Q: The target is a bacterial putative pterin-4-alpha-carbinolamine dehydratase: MASRQVLDAATVSMALEGLPGWKADGNATISKHFEFDSHITAMGFVVKVAMAAEVMDHHPDLRIVYNKVDITLSTHDAGGVTALDMELAGKIDSSA

The starting antibody Fv, with VH and VL each numbered sequentially, is: VH: QITLKESGPTLVKPTQTLTLTCTVSGFSLTSYSVHWIRQPPGKALEWLGVILYVGVKFYNAAFMSRLTITKDNSKNQVVLTMNNMDPVDTATYYCARSENLFWYLDYWGQGTLVTVSS VL: DIQMTQSPSSLSASVGDRVTITCKASQDIDDYLAWYQQKPGKAPKLLIYDASNRYTGVPDRFSGSGYGTDFTFTISSLQPEDIATYFCQQLFNVNLTFGQGTKLEIK

Structure prediction before any mutation:
Amino acid sequence: MASRQVLDAATVSMALEGLPGWKADGNATISKHFEFDSHITAMGFVVKVAMAAEVMDHHPDLRIVYNKVDITLSTHDAGGVTALDMELAGKIDSSA
Amino acid sequence: QITLKESGPTLVKPTQTLTLTCTVSGFSLTSYSVHWIRQPPGKALEWLGVILYVGVKFYNAAFMSRLTITKDNSKNQVVLTMNNMDPVDTATYYCARSENLFWYLDYWGQGTLVTVSS
Amino acid sequence: DIQMTQSPSSLSASVGDRVTITCKASQDIDDYLAWYQQKPGKAPKLLIYDASNRYTGVPDRFSGSGYGTDFTFTISSLQPEDIATYFCQQLFNVNLTFGQGTKLEIK
């Protein structure tokens, strides 16, 4: 079982060194903007993200506008960012 | 079949930097996370840190100013670097893996004793 | 940091005895607890995860229970090969911590 405790802001900041382009709002959320050549390419990415999220049983907040995808991660039950959010962020990057 | 093996110097002088390599076999570093743990002689285990399968790192706060964990997935290697070694850092150093999505340590290396003395 | 305190620190028992070791967490960790066996001169070996689940290949005589702060590890019938140090580990927060260990000897 992965750790489910909320990470403090310093721990979030340090973990993001391994996640280029991800931004934190303290320890409340982490988010990243993705942009693709087309709507179809963006939707293909979203499907890969959805599959990774389903396997982890940990789901992102997704906003899709044509070829742009904004992803926001947090662990609602914990009230902030956990190690699960960091793991999913890494799998999301691998899907792009 | 699944193995982890620690390698590196067994004697280090105070203030020097320790570099240990964990070489893994029977699993992929893109699917499993690797932790470093140490055990001073006759004392409790201390968790040092982890590099997740996705490349994210977490360190024990007590050591994080001195620790770096890196990996090379294609070489099946995880590297621990610990700066400014002191005699109190004398311990057996282990690498261990955790399952995807879980953090219990299901396979451990044999360990390597590192002695820090003049 | 979450502190893990084991009792007893050491224990002598006879072959066939029931052995019980306890682990207490300084805060509620739900069931995020593992138990390990470390034989002299060897690496630790995972026995129990999530407080009560036996890892693959672990004999039935080993069991665990508990939730929250108080956890118990039991060997139902001690065997000669069970001479080892046993320790718990919390998996609740990222800064993983271990109990100080319980050394088990055969009388």
């Amino acid at each position: 079982m992965a750790s489910r405790q909320v990470l403090d802001a310093a721990t979030v900041s340090m973990a993001l060194e391994g996640l280029p382009g991800w931004k934190a709002d303290g320890n409340a959320t982490i988010s990243k903007h993705f942009e693709f050549d087309s709507h179809i390419t963006a939707m293909g990415f979203v499907v890969k993200v959805a599959m990774a999220a389903e396997v982890m049983d940990h789901h992102p907040d997704l906003r899709i506008v044509y070829n742009k995808v904004d992803i926001t991660l947090s662990t609602h039950d914990a009230g902030g960012v956990t190690a699960l959010d960091m793991e999913l962020a890494g799998k999301i990057d691998s899907s792009a | 079949q699944i193995t982890l093996k620690e390698s590196g110097p067994t004697l280090v002088k105070p203030t020097q930097t320790l570099t240990l390599t964990c070489t893994v076999s029977g699993f992929s570093l893109t699917s499993y996370s690797v932790h470093w743990i140490r055990q001073p002689p006759g004392k409790a285990l201390e968790w040092l840190g982890v590099i997740l399968y996705v490349g994210v790192k977490f360190y024990n706060a007590a050591f994080m100013s001195r620790l770096t964990i890196t990996k090379d997935n294609s070489k099946n290697q995880v590297v621990l670097t610990m700066n400014n070694m002191d005699p109190v850092d004398t311990a057996t150093y282990y690498c261990a893996r955790s399952e995807n999505l879980f953090w219990y340590l299901d396979y451990w290396g044999q360990g390597t004793l590192v002695t820090v003395s003049s | 940091d979450i502190q893990m305190t084991q009792s007893p620190s050491s224990l002598s028992a006879s072959v066939g005895d029931r052995v019980t070791i306890t682990c207490k967490a300084s805060q509620d960790i739900d069931d995020y607890l593992a138990w390990y066996q470390q034989k002299p001169g060897k690496a630790p070996k995972l026995l129990i995860y999530d407080a009560s689940n036996r890892y693959t290949g672990v004999p039935d005589r080993f069991s665990g229970s508990g939730y929250g702060t108080d956890f118990t590890f039991t060997i139902s019938s001690l065997q000669p090969e069970d001479i080892a140090t046993y320790f718990c580990q919390q998996l609740f927060n990222v800064n993983l911590t271990f109990g100080q260990g319980t050394k088990l000897e055969i009388k």

A: All structures and binding effects here are computational predictions, with no experimental measurements behind them.

Q: What do VH L101S and F102E do in CDR-H3?

A: Predicted binding is improved, and this variant becomes the reference. VH Ser101 gives up leucine's packing against target Met56, keeps the backbone hydrogen bond to Ala2, and adds contact with Met1 and a hydrogen bond to Glu87. VH Glu102 only grazes Met1, where phenylalanine packed. The new bond may explain the gain, but neither mutation is isolated.

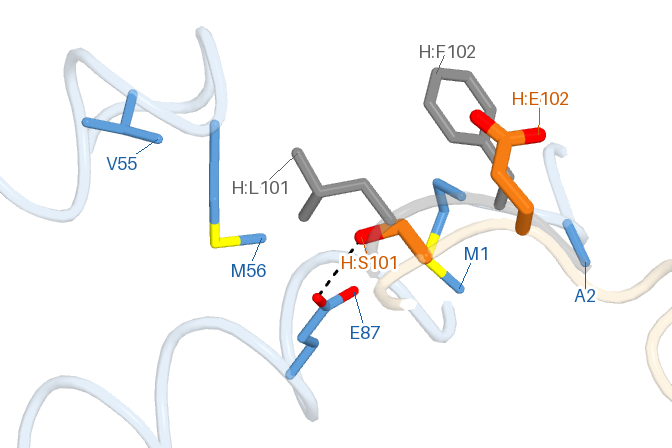
VH L101S and F102E, with old side chains gray, new ones orange, and target Met1, Ala2, Met56 and Glu87 blue. Each close-up shows one of several predicted models, with close polar atoms joined by dashes; a bond that most other predictions lack is treated as absent in the text.

Q: What about VH V54D in CDR-H2, with VH E102D?

A: This variant is predicted to bind far worse. No reliable pose emerges, so its contacts are unknown. VH Val54 lies against target Glu87 and Gly90, which suggests that an aspartate there would face charge repulsion.

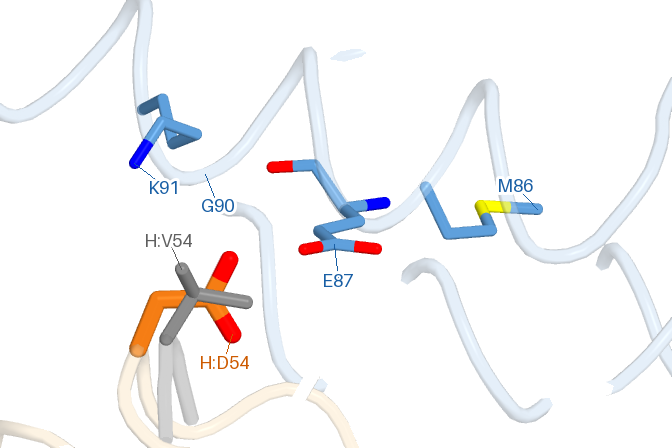
VH V54D laid onto the reference pose, near target Glu87 and Gly90.

Q: And VH Y53K with VL V94Q?

A: Predicted binding is greatly reduced. VH Lys53 replaces tyrosine's hydrogen bond to target Glu87 with a salt bridge, but sits near target Lys91, whose like charge may offset it. VL Gln94 still touches target Leu7, while contacts with Met14 and Met86 are lost elsewhere.

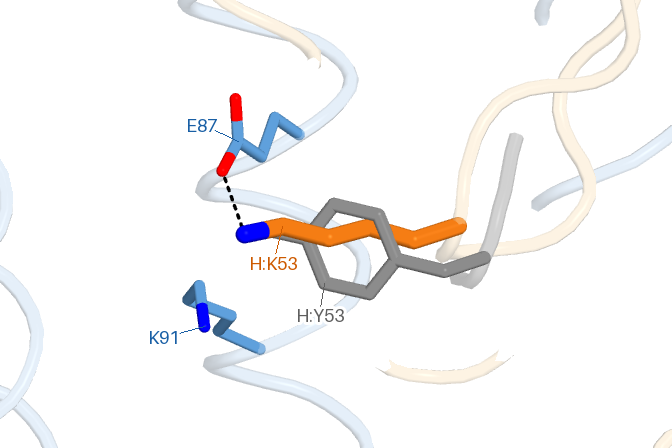
VH Y53K beside target Glu87 and Lys91.

Q: How does VH W103T fare with VL F92Y?

A: The pair is predicted to bind worse. VH Thr103 hardly reaches target Ala2, which tryptophan rested against, and VL Val94 loses target Leu7. VL Tyr92 preserves phenylalanine's contacts, so lost packing is a plausible cause.

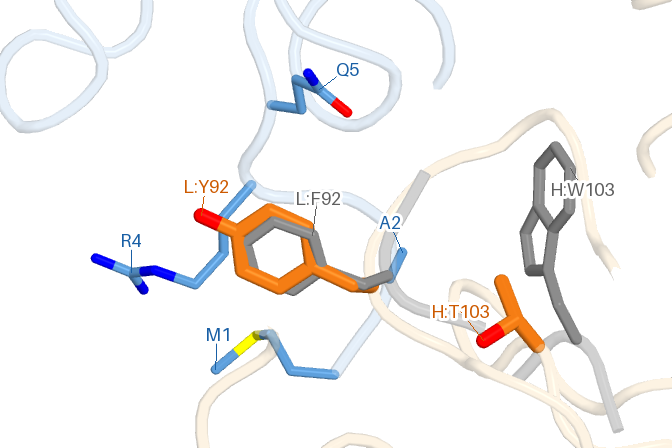
VH W103T and VL F92Y with target Met1, Ala2, Arg4 and Gln5.

Q: What happens with VH W103I alone?

A: Predicted binding is reduced. Isoleucine still meets target Ala2, but VH Ser101 loses its backbone bond to that residue, and VL Val94 leaves target Leu7. The large tryptophan ring may hold the neighboring loops in place.

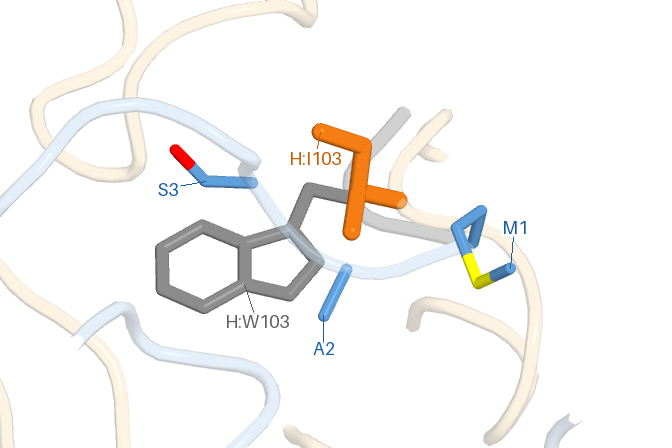
VH W103I near target Met1, Ala2 and Ser3.

Q: And VL L91D, in CDR-L3?

A: It is predicted to bind better and becomes the reference. Leucine only brushed target Ala2 and Ser3, and aspartate has no persistent target contact. VL Asn93 gains packing against target Gln5, but the contacts do not clearly explain the improvement.

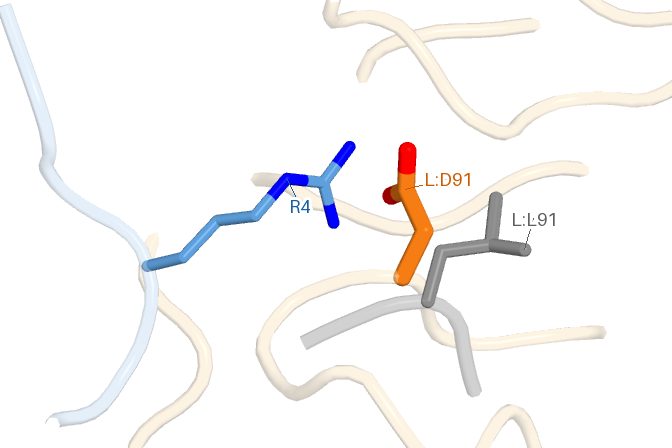
VL L91D with target Arg4.

Q: What comes of VH Y53R with VL D91E?

A: Predicted binding is sharply reduced. Like lysine, VH Arg53 forms a salt bridge with target Glu87 while bringing positive charge near Lys91, and tyrosine's packing against both is gone. VL Glu91 remains without a stable target contact. This mixed-charge patch seems to prefer a neutral ring.

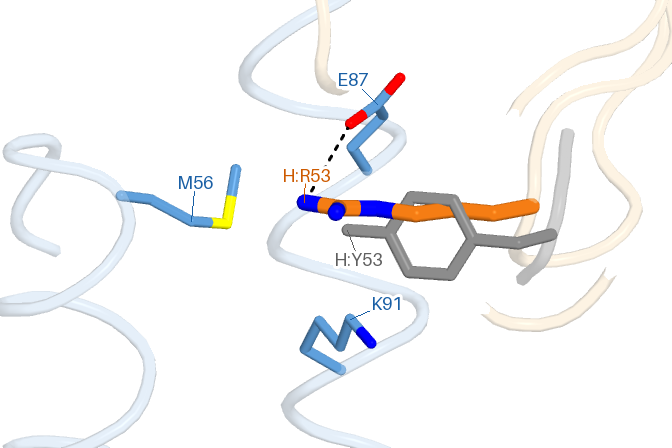
VH Y53R with target Met56, Glu87 and Lys91.

Q: How about VH N100Q with VL N93D?

A: Predicted binding is improved, and both mutations join the reference. VH Gln100 lightly touches target Lys91 as well as Glu87, VL Asp93 stays against target Gln5, and VL Asp50 gains contact with target Met1. These small shifts leave the cause uncertain.

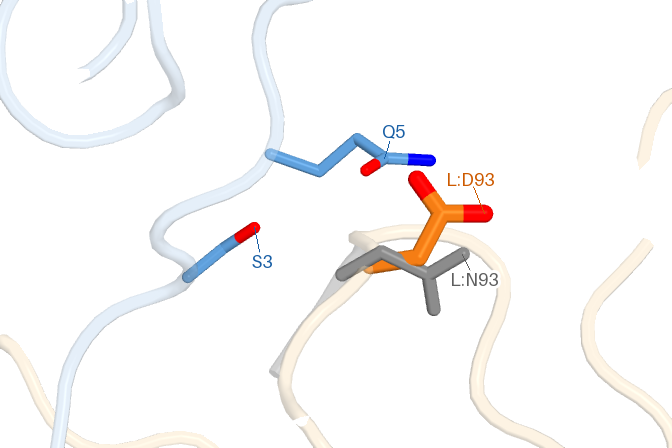
VL N93D beside target Ser3 and Gln5.

Q: What do VH F58T and VL V94Y do?

A: The variant is predicted to bind much worse, with no dependable pose. In the reference, VH Phe58 covers target Leu7, Thr11, Ala15, Ala83 and Met86, and VL Val94 also meets Leu7. Threonine probably underfills this largely hydrophobic patch, while tyrosine may crowd it.

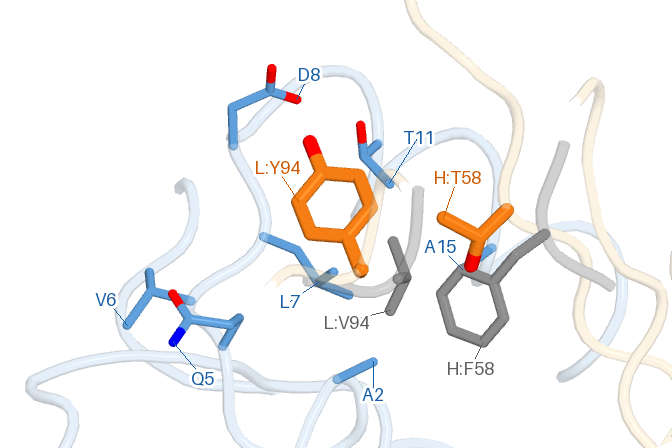
VH F58T and VL V94Y with target Leu7, Thr11 and Ala15.

Q: And the reversion VH Q100N, with VL F92Y?

A: Predicted binding is reduced. VH Asn100 no longer reaches target Lys91, and VL Tyr92 lacks phenylalanine's backbone bond to target Gln5. VH Ser101 also loses its backbone bond to target Glu87. Either mutation could be responsible.

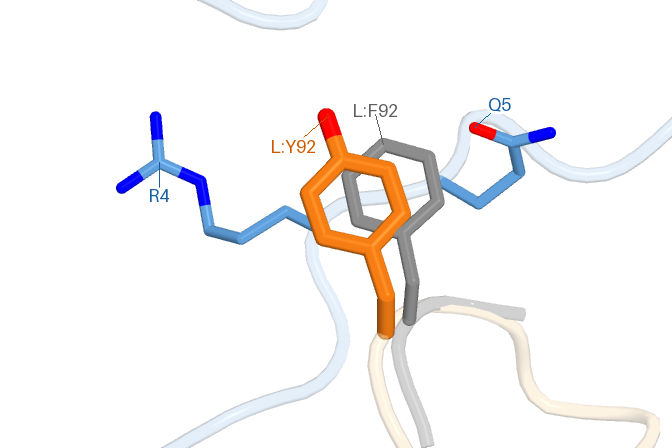
VL F92Y beside target Arg4 and Gln5.

Q: What does VH L52V do by itself?

A: It is predicted to bind far worse. Leucine only skims target Glu87, and valine makes no lasting contact. However, VH Tyr53 loses target Lys91, VH Ser101 loses its backbone bond to Glu87, and VL Asp50 leaves target Met1. Leucine probably supports the residues that do make contact.

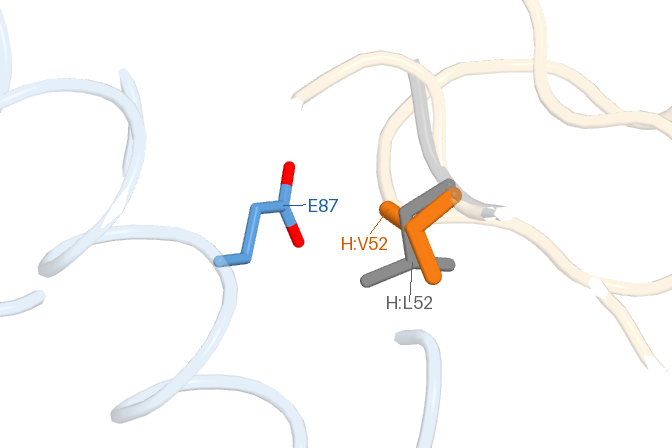
VH L52V near target Glu87.

Q: How does VH Y53F with VL D93T compare?

A: Predicted binding is essentially unchanged, so the reference stays. VH Phe53 loses the hydrogen bond to target Glu87 but still packs against it and Lys91, and VL Thr93 keeps contact with target Gln5. The ring seems to matter more than its hydroxyl, although contacts gained elsewhere could mask a cost.

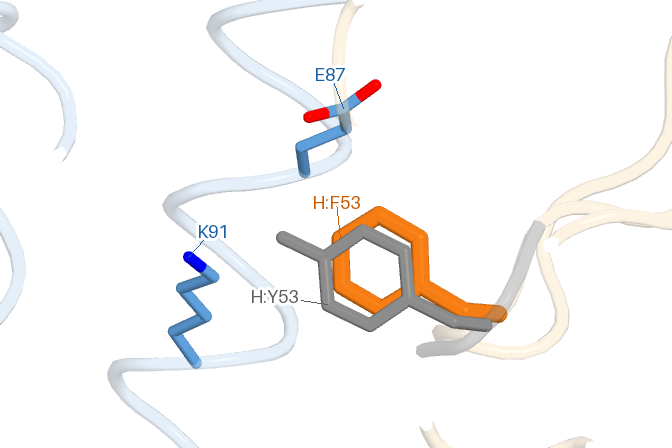
VH Y53F beside target Glu87 and Lys91.

Q: What about VH F58Q and S101R?

A: Predicted binding is greatly reduced, and the pose shifts. VH Gln58 trades broad hydrophobic packing for hydrogen bonds to target Asp8 and Thr11. VH Arg101 reaches target Leu84 and the Met56 backbone, but lacks serine's bonds to Ala2 and Glu87. The new contacts apparently cannot replace the old.

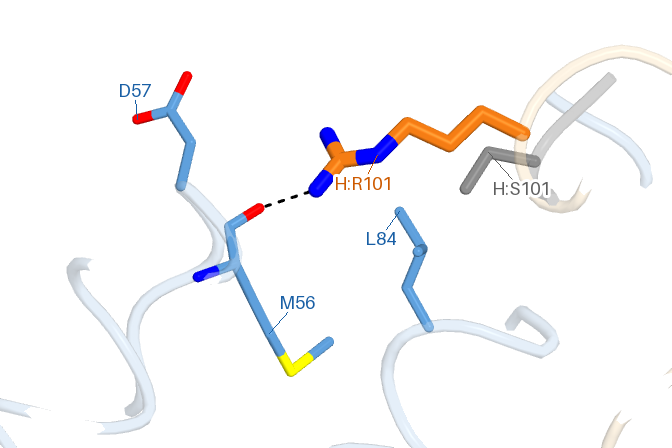
VH S101R near target Met56, Asp57 and Leu84, with the old binder laid onto the new pose.

Q: And VH S101W with VL Y32M, in CDR-L1?

A: This pair is predicted to bind worse. VH Trp101 lies against target Val55, Met56 and Leu84 and keeps the backbone bond to Glu87, but loses the side-chain bond there and the bond to Ala2. VL Met32 lacks tyrosine's hydrogen bond to target Arg4. Added bulk seems a poor exchange for these polar links.

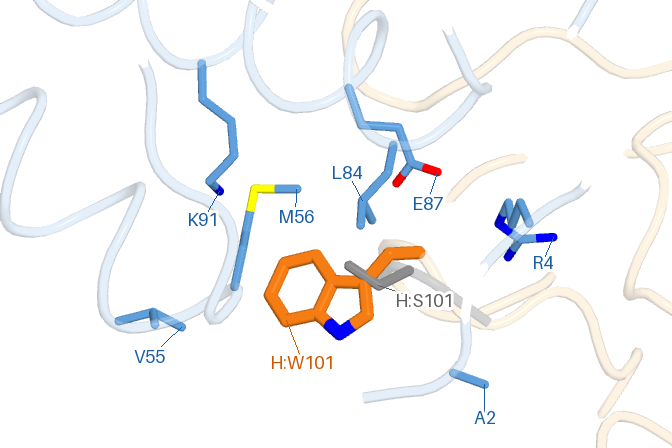
VH S101W among target Val55, Met56, Leu84 and Glu87.

Q: What follows from VH F58L with VL Y32I?

A: Predicted binding is reduced. VH Leu58 makes only glancing contact with the patch that phenylalanine covered, suggesting that size matters alongside hydrophobicity. VL Ile32 still touches target Arg4, but loses the hydrogen bond to it and the contact with Met1.

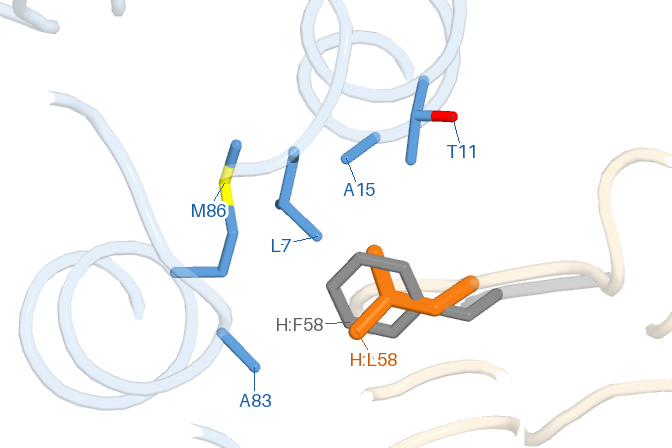
VH F58L with target Leu7, Thr11, Ala15, Ala83 and Met86.

Q: How about VH Q100Y with VL F92Y?

A: The variant is predicted to bind far worse. VH Tyr100 brushes target Glu87 but no longer Lys91. VL Tyr92 exchanges backbone bonds with target Arg4 and Gln5 for a side-chain bond to Gln5, and VH Ser101 loses its backbone bond to Glu87. Both loops may be disturbed.

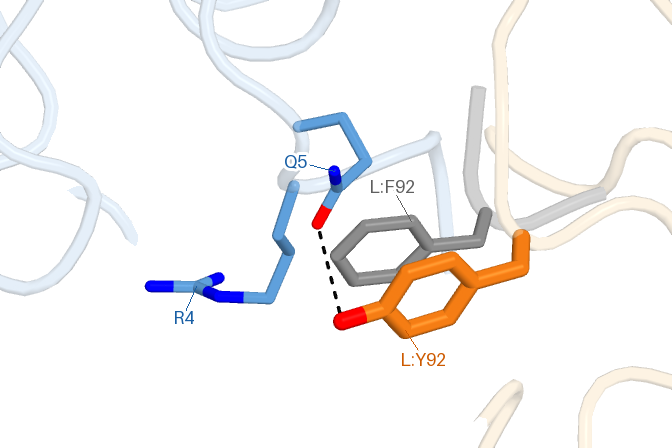
VL F92Y with target Arg4 and Gln5.

Q: What do VH V54I and S101P do?

A: Predicted binding is strongly reduced. VH Ile54 keeps target Gly90 and adds Glu87, but VH Pro101 loses all of serine's bonds to target Ala2 and Glu87. Proline has neither a backbone NH nor a hydroxyl, making it the likelier cause.

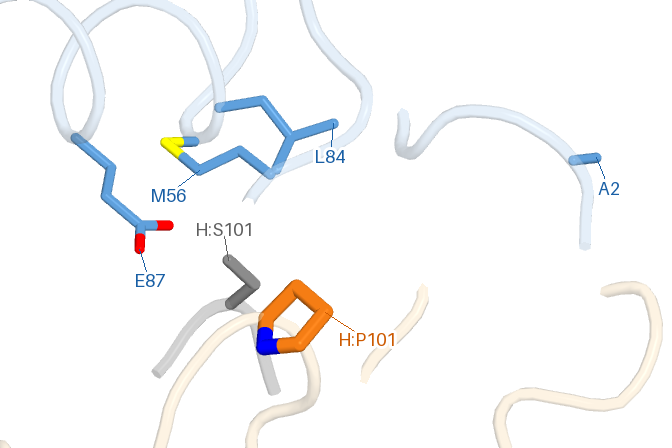
VH S101P with target Ala2, Met56, Leu84 and Glu87.

Q: And VH Q100D with VL F92S?

A: Together they are predicted to bind much worse. VH Asp100 puts negative charge beside target Glu87, which loses a hydrogen bond from VH Ser101. VL Ser92 gives up phenylalanine's backbone bonds along target Ser3 to Gln5 and retains only faint contacts. Repulsion and lost packing may both contribute.

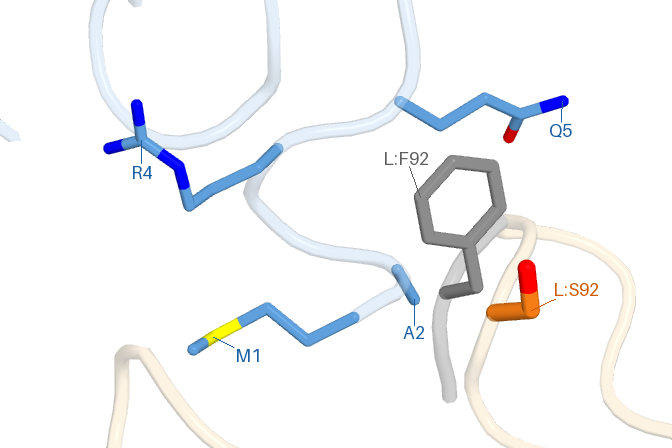
VL F92S with target Met1, Ala2, Arg4 and Gln5.

Q: Which design is best overall?

A: The reference carrying VH N100Q, L101S and F102E with VL L91D and N93D, which is predicted to bind far better than the start. Its sequence is: VH: QITLKESGPTLVKPTQTLTLTCTVSGFSLTSYSVHWIRQPPGKALEWLGVILYVGVKFYNAAFMSRLTITKDNSKNQVVLTMNNMDPVDTATYYCARSEQSEWYLDYWGQGTLVTVSS VL: DIQMTQSPSSLSASVGDRVTITCKASQDIDDYLAWYQQKPGKAPKLLIYDASNRYTGVPDRFSGSGYGTDFTFTISSLQPEDIATYFCQQDFDVNLTFGQGTKLEIK

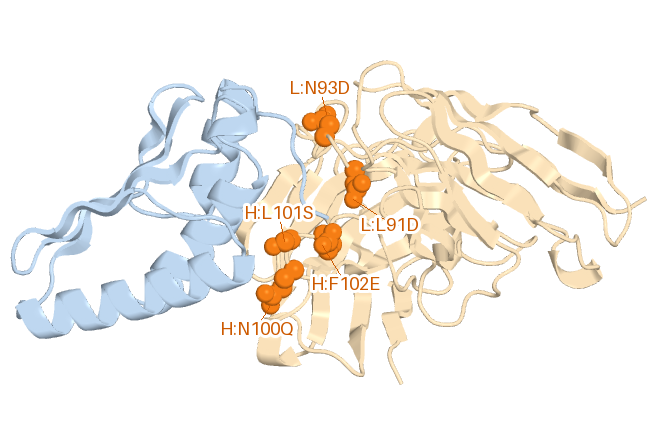
The final complex, with the target pale blue, the binder pale orange, and side chains that differ from the start as orange spheres.

Q: What does this target want from a binder?

A: The predictions favor a large hydrophobic ring, VH Phe58, over target Leu7, Thr11, Ala15, Ala83 and Met86, with VH Val56 and VL Val94 sharing that patch. Against target Glu87 and Lys91, they favor a neutral aromatic at VH position 53. A small hydrogen-bonding residue, VH Ser101, links target Glu87 and Ala2, while VL Phe92 and Tyr32 hold the target's N-terminal stretch through packing and hydrogen bonds.

They also favor keeping VH Leu52 and Trp103, probably as loop supports, and accommodate acidic residues at VH 102 and VL 91 and 93.

The changes to avoid, inferred from paired mutations, are positive charge at VH 53, aspartate near target Glu87 at VH 54 or 100, smaller or polar residues at VH 58, and bulky residues or proline at VH 101.